Scientist: The target is EptO, a GspS family pilot lipoprotein of Escherichia coli type II secretion: STVPPSEQLEKMASIVSATRYLKMRCNRSDLPDEQSILNVANRIAIGKGWQSLTQEDIRKHSDDIYVRLTRDSTPEYIKCREFNRRLVPFIGELLARGRG

The starting nanobody, numbered sequentially along its chain, is: QVQLQESGGGLVQAGGSLRLSCAASGGAVSDYNMAWFRQAPGKAREFAAGIYAVSGSTDYEDSVKGRFTISRDNAKNTMYLQMNSLKPEDTAVYYCAAKSILRLFGLRDEDEYQYWGKGTQVTVSS

A model of the two together, with the target as the first chain:
């Protein structure tokens, strides 16, 4: 019953990718850089017991997802609204832990 | 938008096999996270199997793991569910569903799925 490793990777990489999207395309300049986003995502995964994930795996998969997010034909304002809404908990953790 | 049509359902004896197909139009299967849900008579619809758009990674409900295999053929724009070692409790209407990769958070939440087929009946006799 725990979340399988491939699901763990997909969930964390999706969160990282969508957060990068907010920063780069949705005027969320308050969000930290990609490495900081990855560090927080990795620490959250470790805290969940998802210890089979590496930061490099998350980064590589998030790059692939990011390309797909940018090419998705949904209007930009809708992408930004959806990601802002869905990522509230992660952004909270990110800004609470972010030093910059 | 994306339209989904299941086929391949039918009557089969326990221990038998079926392959369900989900043909897509109006969008490429490779652009969507996709899943099969099933609804047995008098029960809530439940997740059976799913596949991620980007990674191709799969997820299975425990009761079907090892017996069912989800896959896709991008050239035919079709997702499949290979069902082996069928049991009477697998009797259900099987629905294919698709959601945008913008819908984060895994494959199992049916409320996140935007596009649904009409379903195909699978009946497994004892």
């Amino acid at each position: 019953s725990t979340v399988p490793p491939s699901e763990q990777l997909e969930k964390m990489a999706s969160i990282v990718s969508a957060t990068r999207y907010l920063k780069m395309r949705c005027n969320r300049s308050d969000l930290p850089d990609e490495q900081s986003i990855l560090n927080v995502a990795n620490r959250i995964a470790i805290g969940k017991g998802w210890q089979s994930l590496t930061q490099e795996d998350i980064r590589k998969h998030s790059d692939d997802i990011y390309v797909r997010l940018t090419r998705d034909s949904t209007p930009e304002y809708i992408k930004c609204r959806e990601f802002n809404r869905r990522l509230v908990p992660f952004i909270g953790e990110l800004l609470a832990r972010g030093r910059g | 938008q994306v339209q989904l049509q299941e086929s391949g359902g039918g009557l089969v004896q326990a221990g038998g096999s079926l392959r369900l197909s989900c043909a897509a139009s109006g969008g490429a299967v490779s652009d969507y996270n996709m899943a099969w849900f099933r609804q047995a008579p008098g029960k809530a619809r439940e997740f059976a199997a799913g596949i991620y758009a980007v990674s191709g990674s799969t997820d299975y409900e425990d009761s079907v793991k090892g017996r069912f295999t989800i896959s896709r053929d991008n050239a035919k724009n079709t997702m499949y569910l290979q069902m082996n070692s069928l049991k009477p409790e697998d009797t259900a209407v099987y629905y294919c569903a698709a959601k945008s990769i913008l819908r984060l958070f895994g494959l199992r939440d049916e409320d996140e799925y935007q596009y649904w087929g009409k379903g195909t009946q699978v009946t497994v006799s004892s």

How does it sit?

Colleague: Mostly against helices. CDR1 meets target R68, while CDR2 reaches target E7, E10 and the stretch from H61 to R68. CDR3 lays hydrophobic side chains on target I15, A18, L69, F83 and L87, and its E112 pairs with target R86. All structures and binding effects here are computed, not measured.

Scientist: With S55D, D59N, S100R and L102Q, would the binder hold on more firmly?

Colleague: No, far less firmly, by prediction. No reliable pose emerges. Binder S55 had hydrogen-bonded to target E10, which aspartate might repel, but any of the swaps could be responsible.

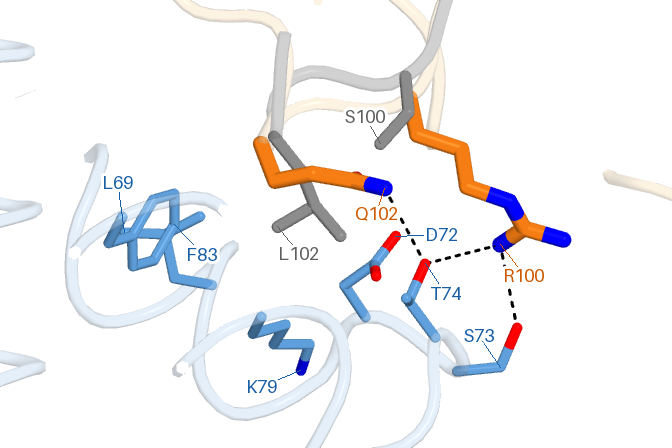
L102Q and S100R near target D72, T74 and F83, with old side chains gray, new ones orange and target residues blue. The close-ups each come from a single predicted structure, whose polar contacts are dashed; a bond that most other predictions lack is treated as absent in the text.

Scientist: Could L102T alone, in CDR3, cost some grip?

Colleague: No, the predicted grip tightens. Threonine gives up target T74 but keeps D72, K79 and F83, and binder S100 gains a hydrogen bond to D72. Branching close to the backbone may help the loop settle. This mutant becomes the template for further swaps.

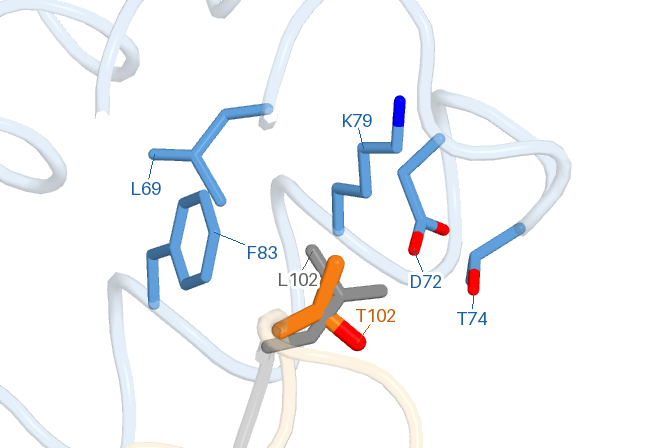
L102T beside target D72, T74, K79 and F83.

Scientist: Is the S57V, S100P mutant worth pursuing?

Colleague: No, it is predicted to bind far worse. Valine adds packing on target S6, but proline cannot make serine's hydrogen bond to target D72, and binder V54 loses target H61. Proline may also strain CDR3.

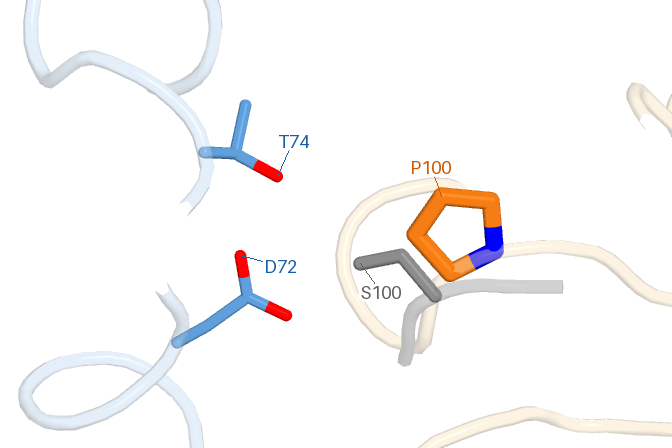
S100P near target D72 and T74.

Scientist: Would V54L with L107W hold more firmly?

Colleague: No, the modelled hold weakens. Tryptophan gains packing on target E7, E10 and K11, but leucine keeps only I65 and R68, losing H61 and D64. Binder Y52, S55 and S100 lose hydrogen bonds, so the added bulk may displace its neighbours.

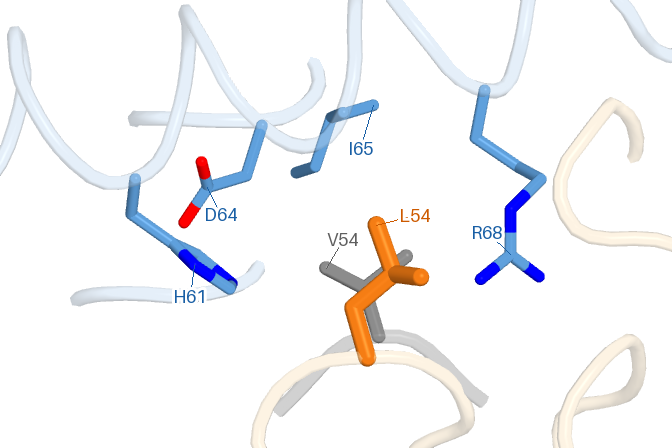
V54L against target H61, D64, I65 and R68.

Scientist: Could S55Q with L104D loosen the grip?

Colleague: Yes, greatly, in the prediction. Glutamine trades a hydrogen bond to target E10 for bonds to H61 and D64. Aspartate keeps target R86 but loses A18 and F83. Charge probably suits that hydrophobic patch poorly, though neither swap is isolated.

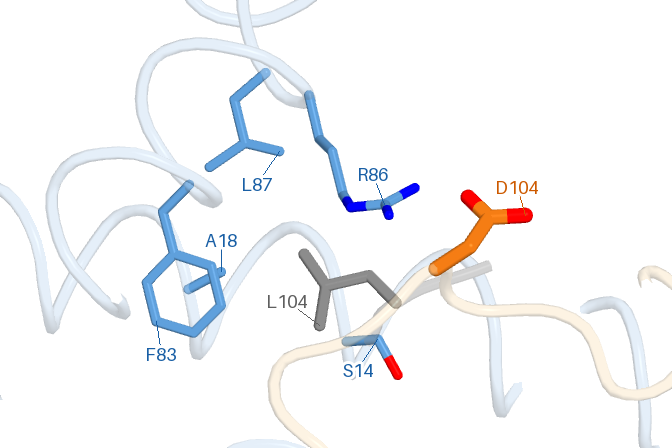
L104D near target A18, F83 and R86.

Scientist: Is L104Y alone worth pursuing?

Colleague: No, predicted binding is worse. Tyrosine rests on target S14 instead of A18, F83 and R86, and binder F105 loses target I15. The patch seems to want leucine's shape as well as its nonpolar surface.

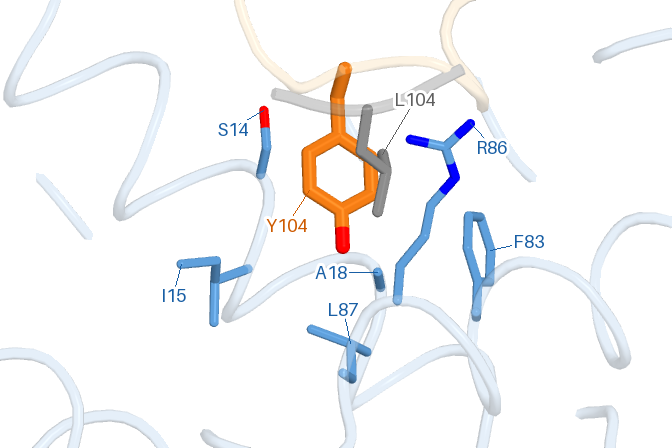
L104Y among target S14, A18, F83 and R86.

Scientist: Would S30N, V54L, D59Y and I101T together strengthen the hold?

Colleague: No, the computed hold is far weaker, with no dependable pose. Binder S30, V54 and I101 all meet target R68 in the template, so that site may be disturbed from several sides.

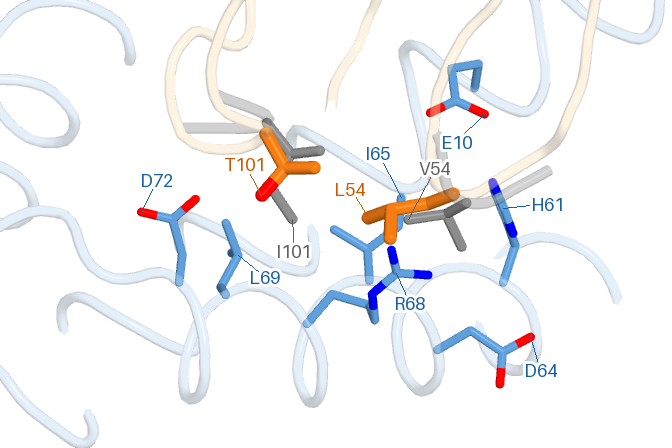
V54L and I101T near target I65, R68 and L69, with the mutant laid onto the template's pose.

Scientist: Could D31N with R108Y cost some grip?

Colleague: No, the grip is predicted to tighten. In CDR1, asparagine replaces the salt bridge to target R68 with a hydrogen bond. In CDR3, arginine had no stable contact, whereas tyrosine packs on target P4 and E7 and makes a backbone hydrogen bond to E7. That new foothold may outweigh the hydrogen bonds lost by binder S55 and S100, though the swaps share the credit. Both enter the template.

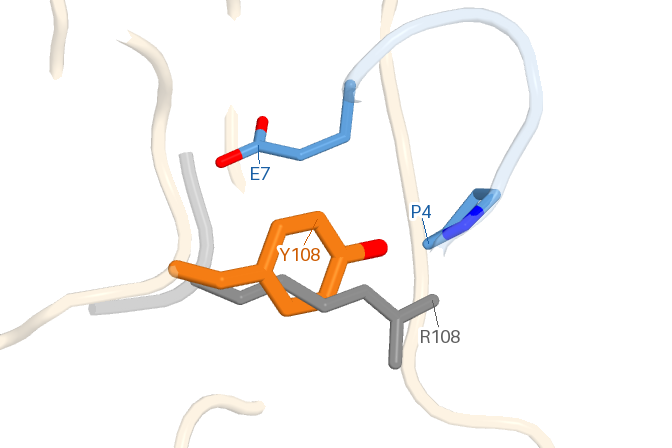
R108Y beside target P4 and E7, with the old binder laid onto the new pose.

Scientist: Is a mutant with A28T, V29I, Y32L and N33H, all in CDR1, worth pursuing?

Colleague: Yes, it is expected to bind better. Asparagine only grazed target E10, while histidine packs against it and hydrogen-bonds to it. Binder N31 also gains a bond to target D72. The other swaps make no lasting contact but could shape the loop. All are carried forward.

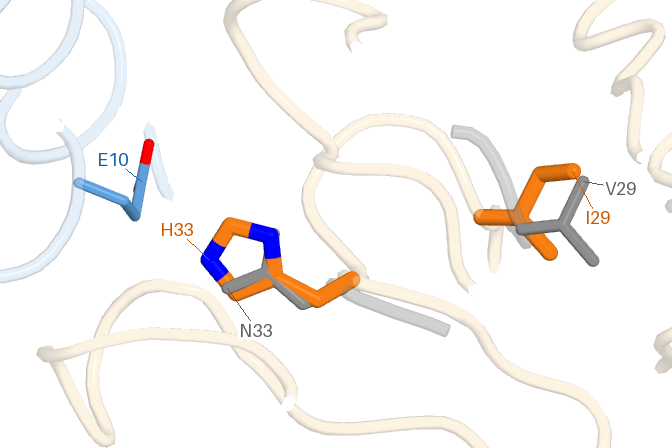
N33H and V29I, shown with target E10.

Scientist: Would L32Y, H33D, T102G and Y108R give a firmer hold?

Colleague: No, a far weaker one is predicted, and no convincing pose forms. Aspartate would face the like-charged target E10, glycine has no side chain for target K79 and F83, and the tyrosine on target P4 is gone. Their effects can't be separated.

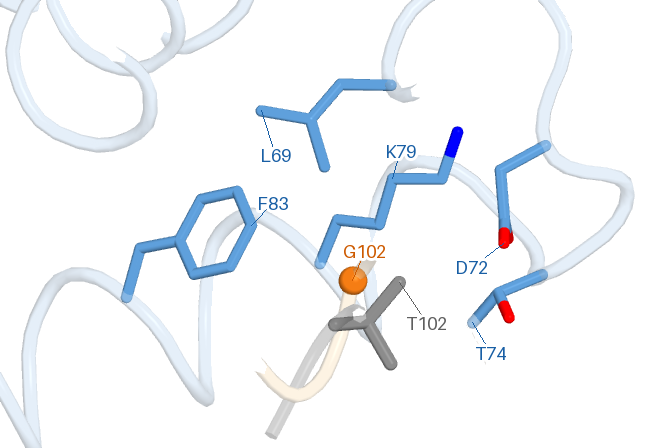
T102G near target K79 and F83.

Scientist: Could S100Q with G106P weaken the grip?

Colleague: Yes, the modelled grip loosens sharply. Glutamine finds a hydrogen bond to target T74, but proline loses glycine's light touch on target E7, E10 and K11. Binder H33 leaves E10, and N31 loses its bond to target D72. A reshaped CDR3 may shift the whole binder.

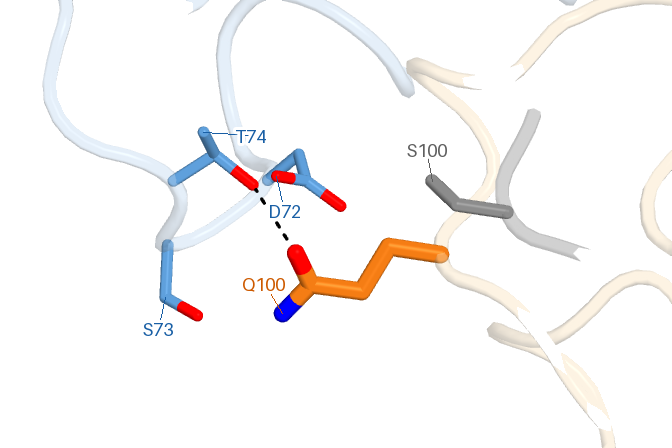
S100Q near target D72 and T74.

Scientist: Is S55G with F105H worth pursuing?

Colleague: Not for binding, which is predicted to stay about the same. Binder S55 now hardly touches the target. Histidine keeps phenylalanine's packing on target I15 and its backbone bond to S14, and adds K11, so either ring may serve. The template stays.

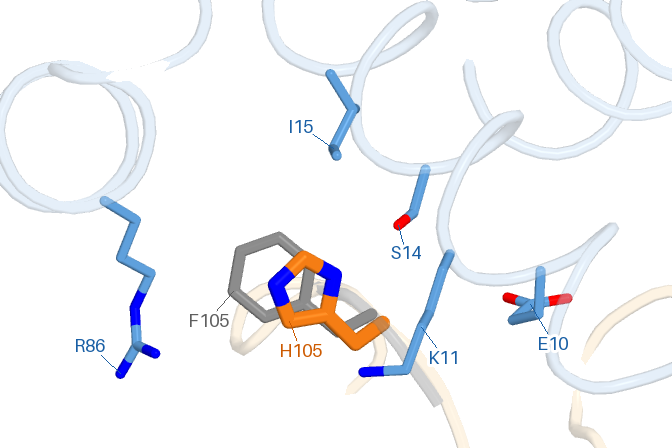
F105H beside target K11, S14 and I15.

Scientist: Would S55N, S57N, G106V and E112S hold more firmly?

Colleague: No, less firmly, by prediction. The asparagines engage target H61 and S6, and valine packs on target E7. But the salt bridge to target R86 disappears and binder H33 loses target E10, which may outweigh those gains.

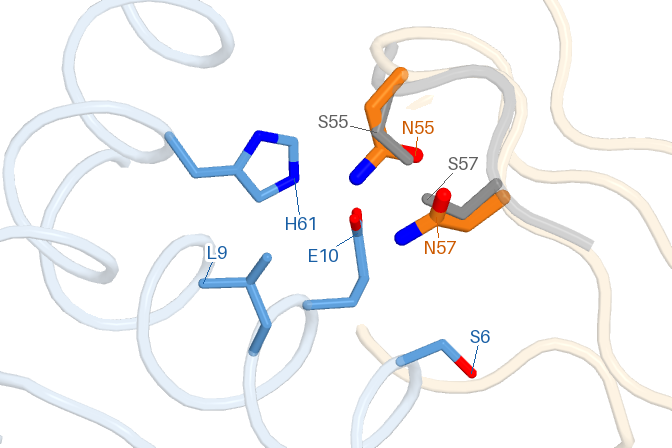
S55N and S57N near target S6 and H61.

Scientist: Could G106Y alone cost some grip?

Colleague: Yes, a great deal of the predicted grip. Tyrosine packs on target V3, E7 and K11, yet binder H33 again loses target E10. That happens in every mutant replacing this glycine, suggesting the pose needs its small size or flexibility.

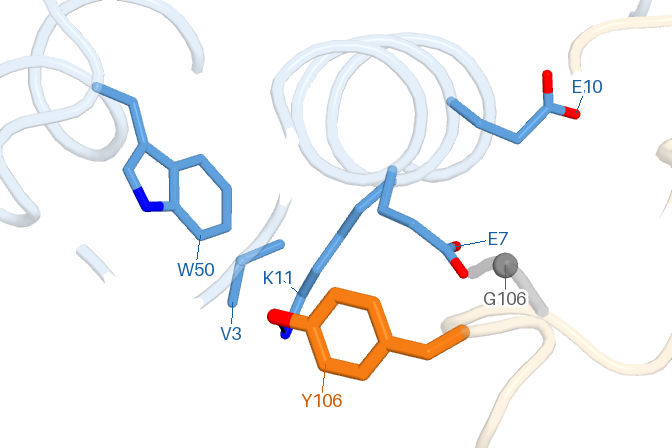
G106Y among target V3, E7, E10 and K11.

Scientist: Is T102I worth pursuing?

Colleague: Not for binding, where the prediction is about level. Isoleucine adds target D72 and E82 to K79 and F83 without evident benefit. Like threonine, it branches near the backbone, which may matter more than extra contact. Threonine stays.

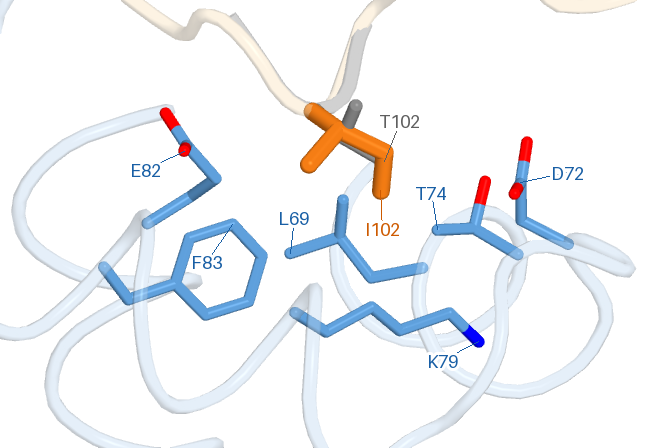
T102I beside target D72, K79, E82 and F83.

Scientist: Would S57G with Y108P hold more firmly?

Colleague: No, the computed hold is far weaker. Glycine brushes target S6 much as serine did. Proline, which has no backbone NH, loses tyrosine's bond to target E7 and its packing on P4 and E7. Binder H33 also leaves target E10. Proline is the likelier cause, though it isn't tested alone.

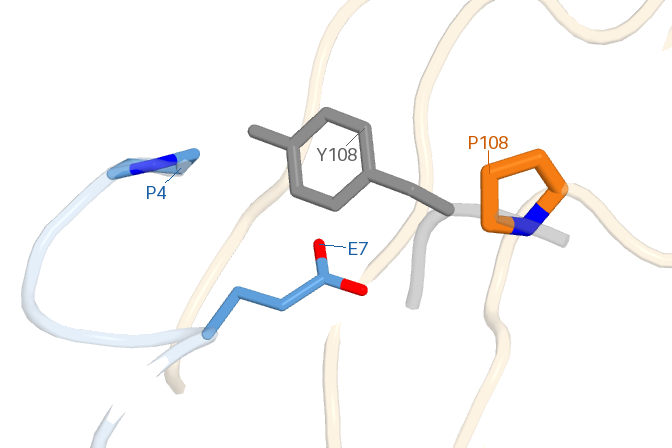
Y108P near target P4 and E7.

Scientist: Which design comes out best?

Colleague: The template carrying A28T, V29I, D31N, Y32L, N33H, L102T and R108Y. It is predicted to bind far better than the start, with a confidently modelled interface: QVQLQESGGGLVQAGGSLRLSCAASGGTISNLHMAWFRQAPGKAREFAAGIYAVSGSTDYEDSVKGRFTISRDNAKNTMYLQMNSLKPEDTAVYYCAAKSITRLFGLYDEDEYQYWGKGTQVTVSS

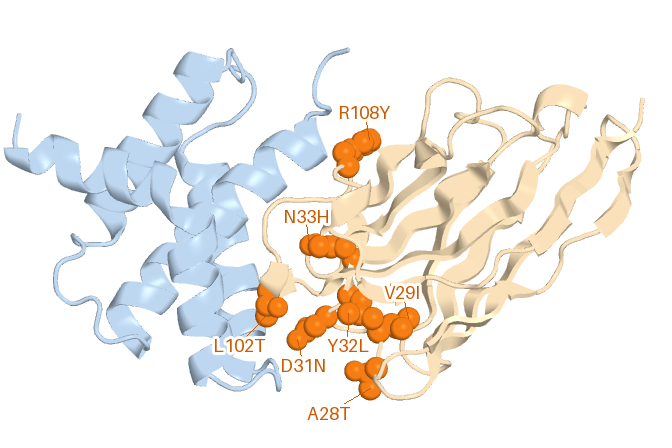
The final complex, with the target pale blue, the binder pale orange and side chains that differ from the start as orange spheres.

Scientist: So what does this target want from a binder?

Colleague: The predictions favor a hydrophobic centre: binder L104 on target A18, F83 and L87, I101 on target R68 and L69, and compact V54 against target I65. Threonine or isoleucine suits binder position 102, and phenylalanine or histidine suits 105.

Around that centre, they favor designs with binder H33 bonding to target E10, N31 to target R68 and D72, Y108 covering target P4 and E7, and E112 pairing with target R86. Most of these preferences come from combined swaps, so they are tentative.

They argue against replacing binder G106 or putting charge or a bulky ring at 104, and less directly against prolines in CDR3 or acids facing target E10. New contacts seem to help only when the surrounding interface stays largely in place.